# Tuning a minibinder against the plant protein F25P12-18

The target is the Plant/F25P12-18 protein from Mesangiospermae.

Target sequence: MSQVSAEMKAKSEVYHGDELCQEKTKLLLKEVGLPNGLLPLKDIEECGYEKESGFVWLKQKKTINHKFEKIGKLVSYATEITAYVEVGKIKKLTGVKAKELLVWVTLNEIFVDDPPSGKITFKTPAALFRTFPVSAFVIEEPVKELKNKEEEKEEKEEKQVKQVGNAVEVQEV

Starting binder sequence: NREELYKKVDKRFKKYTYYVENGDNDRAEPTLYDIFRVAHEEFGLTQDEIFELLEGFVKEYEANQ

Predicted starting complex, target first:
Amino acid sequence: MSQVSAEMKAKSEVYHGDELCQEKTKLLLKEVGLPNGLLPLKDIEECGYEKESGFVWLKQKKTINHKFEKIGKLVSYATEITAYVEVGKIKKLTGVKAKELLVWVTLNEIFVDDPPSGKITFKTPAALFRTFPVSAFVIEEPVKELKNKEEEKEEKEEKQVKQVGNAVEVQEV
Amino acid sequence: NREELYKKVDKRFKKYTYYVENGDNDRAEPTLYDIFRVAHEEFGLTQDEIFELLEGFVKEYEANQ
């Protein structure tokens, strides 16, 4: 059952499709001072952000497991992820588990220090937590992917107009 | 006190691995949390010390599989 109500969606910025949702997610993480690789989801169908509360959600097609190679840790991301985001912190996180000591443990809070220390901490609902370098969760080139898609979209529209309205130099197909 | 720590952790670790072996993550996860709680709250271990201790238990467990 989805944890995102119609009322919440009505209050939220809602986006659809993988490319846009990937972009919006990475921009929000950057805005709040968190590394852009924390949510390496795939095939995102929908995401949302309610700015007043900080509530966010992401819905992806399938559960995935992702290995953060720099720290050797395997993390599972469910089809629906929800949380409350604030500067330097993700709270009440749902849908994310890490493989620890033979079992998947729930992660419910992620934060960086204030003032920044270069460290990021992942907490379970209980006494277990881990701290790692922020650099282990940074990826490059999130903006390049979006730019290429917009350029392709604009190029296609230009071809259609030329082909219909004035086909002086139409490339033969 | 180290002896008491080891005894309490071992007891819980055996319960933990029982749940793991049966694919019962819903019970295994809270059992793991209980180990961390006891080690920290009753014996003052840090997160790193608890992970090091439990990695030893896991290593011994896996060697006997």

The structures and binding effects described here may be plausible, but all are computed and none is measured.

## Helix 2 and the target loop around Ala126

The first mutant, Arg37→Lys in binder helix 2, leaves predicted binding about the same. Both side chains are positive and only graze target Ala127, so the swap has little to disturb. The starting design remains the parent, the best design so far, on which each new mutant is built.

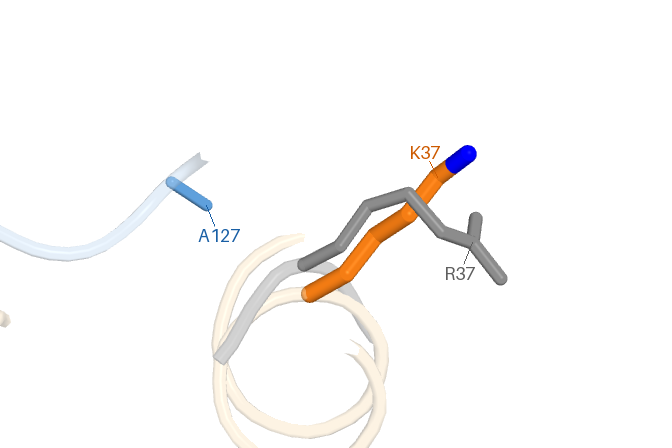
Arg37→Lys beside target Ala127, with the old side chain in gray, the new one in orange and the target in blue. These views use one predicted model apiece and draw its polar contacts as dashes; only those that persist from model to model count as bonds in the text.

Tyr33→Asn, a turn earlier in the helix, brings a predicted loss. The tyrosine rests against target Val105, Thr124 and Ala126, whereas the small, polar asparagine just brushes Ala126 and Leu128. Binder Glu29 also loses its contact with target Val105 and its hydrogen bonds to Thr106, suggesting that the ring helps seat its neighbor. The parent stays.

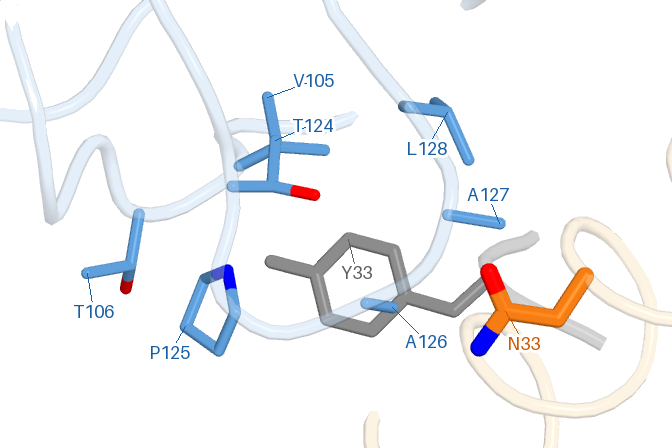
Tyr33→Asn among target Val105, Thr124, Ala126 and Leu128.

Together, Thr17→Ile in helix 1 and Tyr33→Phe give a predicted gain. Position 17 only skims target Leu102 with either side chain, and binder Tyr16 loses its contact with that leucine. Phenylalanine keeps the tyrosine's partners and adds target Leu128. A ring without a hydroxyl may suit this largely nonpolar patch better, but neither mutation is tested alone, so the credit cannot be divided. Both pass into the new parent.

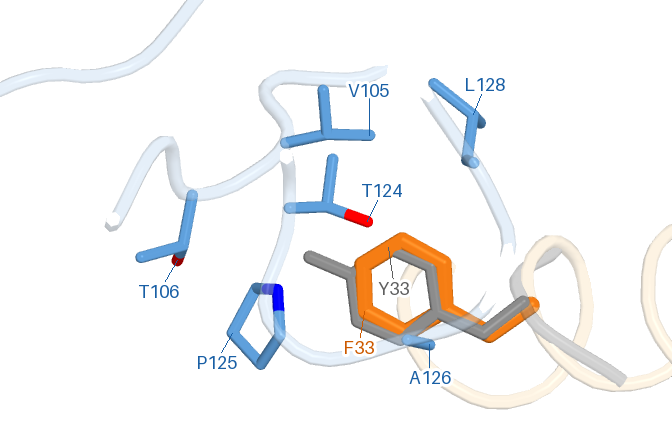
Tyr33→Phe with target Val105, Thr124, Ala126 and Leu128.

## Helices 2 and 3 across the target's strands and loops

Pairing Gln47→Val with Phe51→Asp, both in helix 3, causes a large predicted loss. Gln47 hydrogen-bonds to the backbone of target Ala127 and Phe129, which a valine side chain cannot do. Phe51 lies against target Glu100, Leu101, Leu128 and Arg130, and aspartate trades that packing for a salt bridge to Arg130. The charge pair apparently cannot repay the combined damage, and the mutant is dropped.

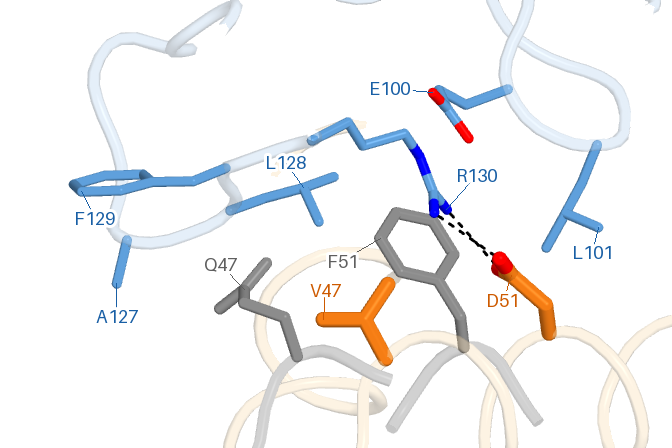
Gln47→Val and Phe51→Asp facing target Leu101, Ala127, Leu128, Phe129 and Arg130.

Glu29→Phe in helix 2, combined with Phe51→Ile, yields a predicted loss. Phe29 touches target Val103 and Val105 but gives up the glutamate's hydrogen bonds to Thr106. Ile51 retains only target Arg130 among the old ring's partners. Either the missing bonds or the reduced packing could be responsible, and neither mutation is kept.

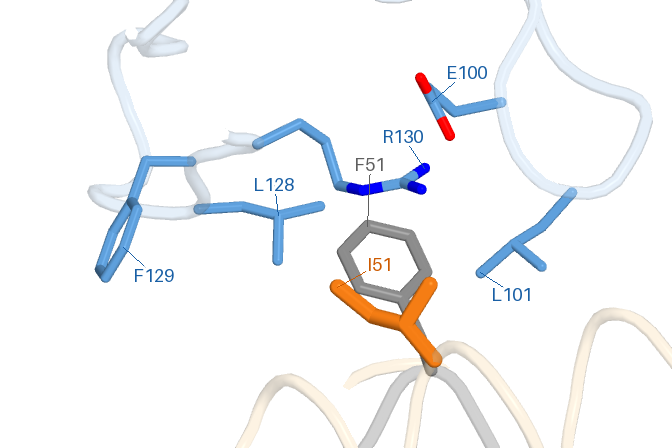
Phe51→Ile near target Glu100, Leu101, Leu128 and Arg130.

With Glu29→Arg and Phe36→Ile, both in helix 2, the result is a predicted loss. Arginine lies along target Val103 and Val105 and bonds to the backbone of Trp104 in place of Thr106. Ile36 holds target Leu128 but lacks the ring's contact with Leu101. The replacement hydrogen bond seems insufficient, though the two effects cannot be separated. The parent stands.

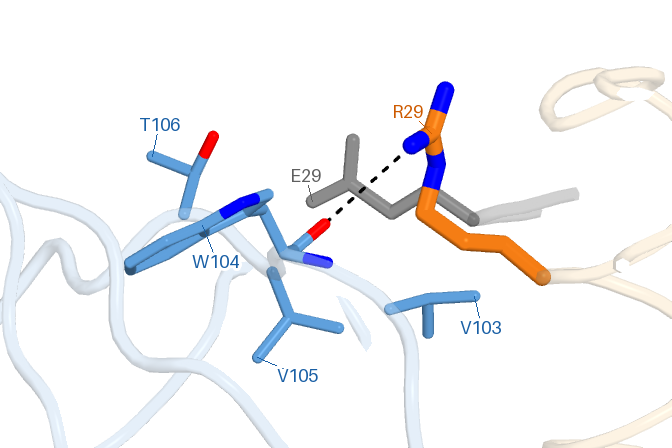
Glu29→Arg alongside target Val103, Trp104, Val105 and Thr106.

Asp48→Glu in helix 3 is neutral in the prediction and is not adopted. Neither acid makes a lasting contact with the target, so the extra length probably has nothing to reach.

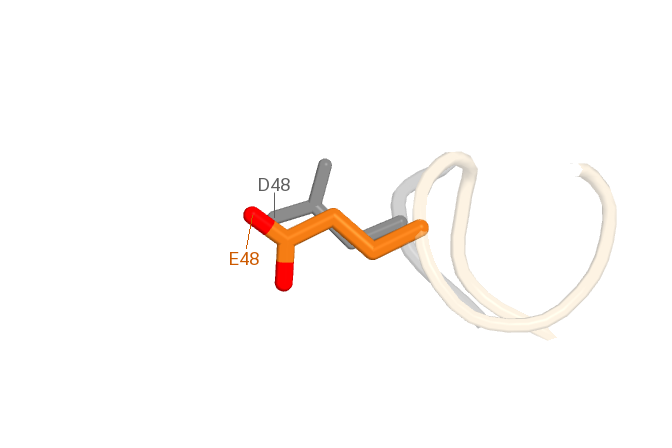
Asp48→Glu, with no target residue near enough to show.

Near the end of helix 3, Tyr61→Leu produces a predicted loss. The tyrosine leans on target Leu102, while the shorter leucine makes no stable contact. Being hydrophobic appears not to be enough without the reach, and Tyr61 stays.

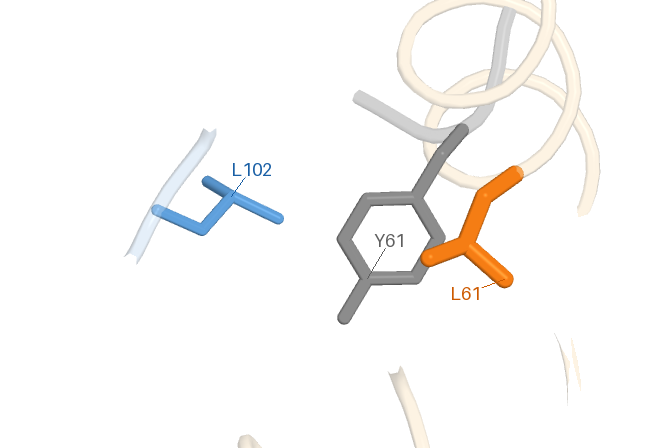
Tyr61→Leu next to target Leu102.

Back in helix 2, Glu29→Asp leads to a large predicted loss. Aspartate has the same charge and is just one methylene shorter, yet it loses both the packing on target Val105 and the hydrogen bonds to the backbone and side chain of Thr106. Binder Asn25 also loses the bond it makes in the parent to the target's Trp104 backbone, and binder Phe33 parts from Val105 and Thr124. Glutamate, which is retained, seems to anchor this whole stretch by placing its carboxylate at the necessary distance.

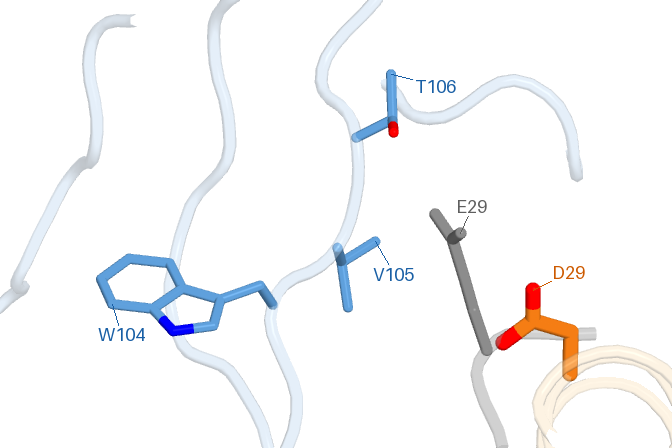
Glu29→Asp opposite target Trp104, Val105 and Thr106.

## Positions outside the contact surface

Arg2→Glu, at the start of helix 1, makes no appreciable difference to predicted binding. Neither residue engages the target, which probably explains why a charge reversal is tolerated. The parent is unchanged.

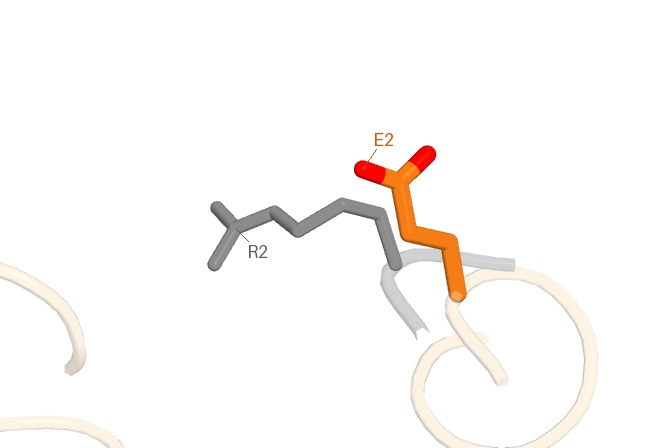
Arg2→Glu, with no target residue in range.

Pro30→Lys in helix 2 delivers a predicted gain and is carried forward. The contacts do not explain it: neither residue touches the target steadily, and binder Phe36 even loses target Leu101. Proline lacks a backbone amide hydrogen and restricts helix geometry, so one possibility is that lysine lets the helix settle more favorably.

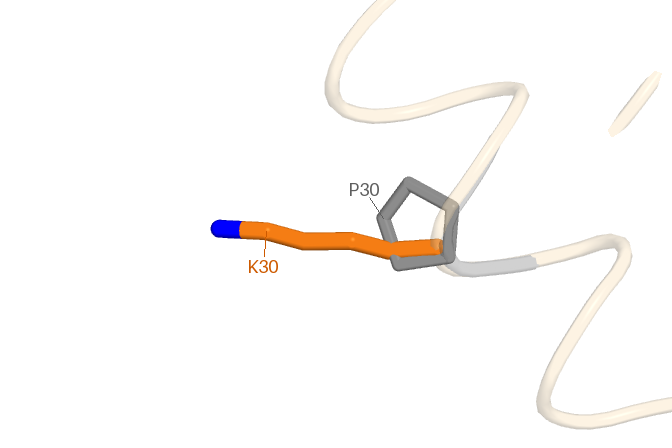
Pro30→Lys, with no target residue close enough to draw.

## Helix 2 beside the target's Val103–Thr106 strand

For Asn25→Ala, predicted binding holds roughly level. Alanine gives up the contact with target Val103 and the hydrogen bond to the Trp104 backbone, while binder Phe36 regains target Leu101. That bond may be worth little, or the recovered packing may offset it. The parent keeps Asn25.

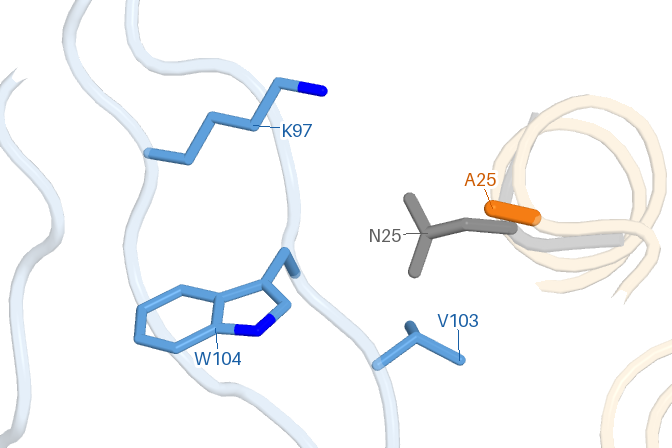
Asn25→Ala near target Lys97, Val103 and Trp104.

Glu29→Tyr results in a large predicted loss and is discarded. The bulky ring scarcely meets target Val105 and makes no bond to Thr106. As with aspartate, binder Asn25 lets go of the target's Trp104 backbone, and binder Phe33 of Val105 and Thr124. Binder Glu55 gains salt bridges to target Lys73 and Arg130, but also approaches the like-charged Glu100. Every replacement tried at position 29 forfeits the Thr106 bonds, which points to them as the important feature.

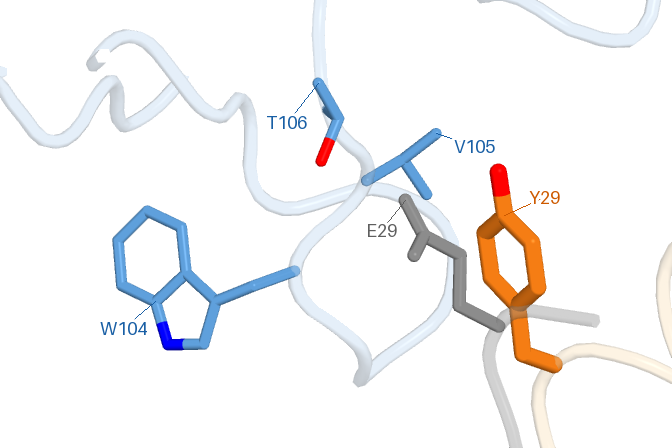
Glu29→Tyr with target Trp104, Val105 and Thr106.

Asn25→Met gives neither a predicted gain nor a loss, so the parent stays. Methionine only brushes target Val103 and drops the Trp104 bond, while binder Phe36 picks up target Leu101 and Ala127. Taken with the alanine mutant, this suggests that the asparagine's hydrogen bond is dispensable.

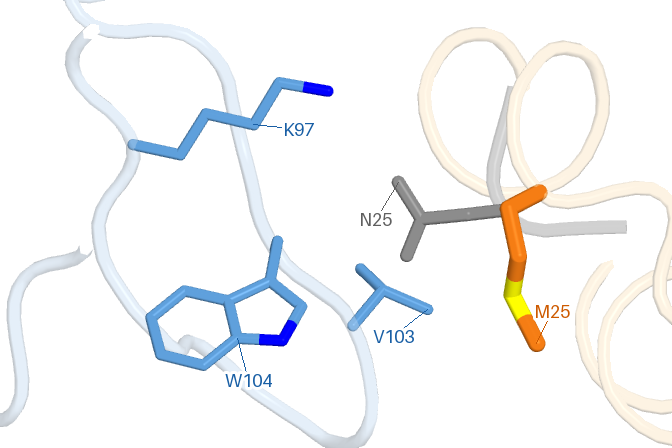
Asn25→Met beside target Lys97, Val103 and Trp104.

## Helix 1 and the target's Leu101–Val103 patch

Tyr16→Leu earns a predicted gain and enters the parent. Leucine gives up the tyrosine's hydrogen bond to the backbone of target Leu101 but still contacts Val103. Binder Ala28 and Leu32 now close onto that valine too, and binder Phe36 recovers target Leu101. The smaller side chain plausibly lets the nonpolar surfaces fit more snugly, outweighing the lost bond.

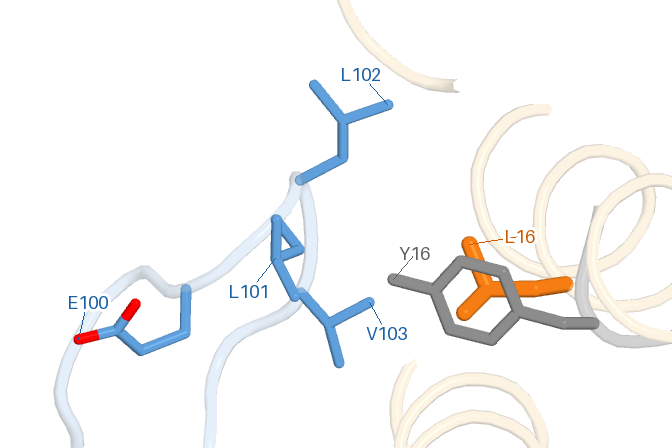
Tyr16→Leu facing target Glu100, Leu101, Leu102 and Val103.

One turn along, Val20→Met leaves predicted binding essentially unchanged and is not retained. Valine lightly touches target Leu102 and Val103, whereas methionine packs against Leu102. However, binder Leu32 loses target Val103 and Leu128, and binder Phe33 loses Leu128 as well, so the changes may cancel.

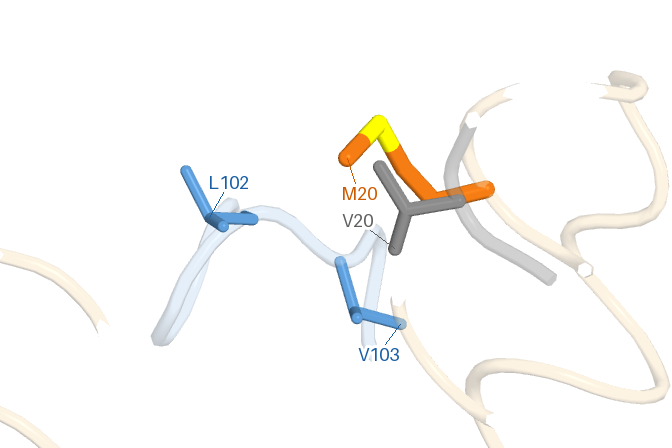
Val20→Met alongside target Leu102 and Val103.

## The whole interface

The best design overall carries Tyr16→Leu, Thr17→Ile, Pro30→Lys and Tyr33→Phe. It shows a large predicted gain over the start, and its interface is modelled with confidence.

Final binder sequence: NREELYKKVDKRFKKLIYYVENGDNDRAEKTLFDIFRVAHEEFGLTQDEIFELLEGFVKEYEANQ

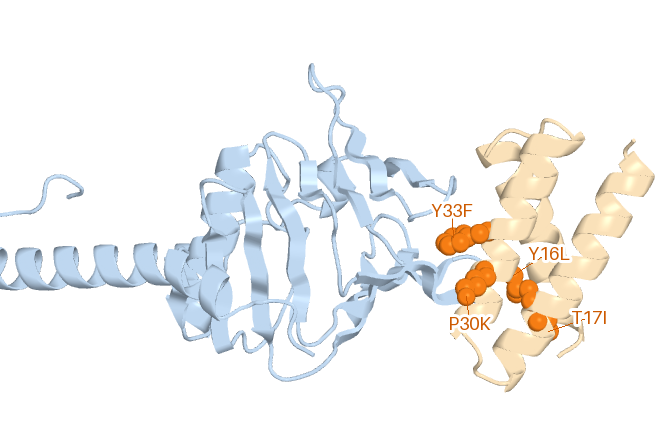
The final complex, with the target in pale blue, the binder in pale orange and side chains that differ from the start as orange spheres.

The predictions favor a binder that covers target Leu101, Leu102, Val103, Val105 and Leu128 with closely fitting nonpolar side chains. On the binder, that means aromatic rings at 33 and 61, and probably at 36 and 51, which are changed only in double mutants. Leucine is preferred to tyrosine at 16, while Ala28, Leu32, Leu54 and Val58, all untested, complete the modelled packing.

They also favor precisely placed polar groups: above all a glutamate at binder position 29 to bond with target Thr106, and probably a glutamine at 47 for the backbone of target Ala127 and Phe129. Lysine is preferred to proline at binder position 30, while positions 2, 20, 25, 37 and 48 tolerate the substitutions tried. The changes to avoid, in these models, are replacing Glu29, even with aspartate, and shrinking the rings of helices 2 and 3 that contact the target, even when a salt bridge comes in exchange.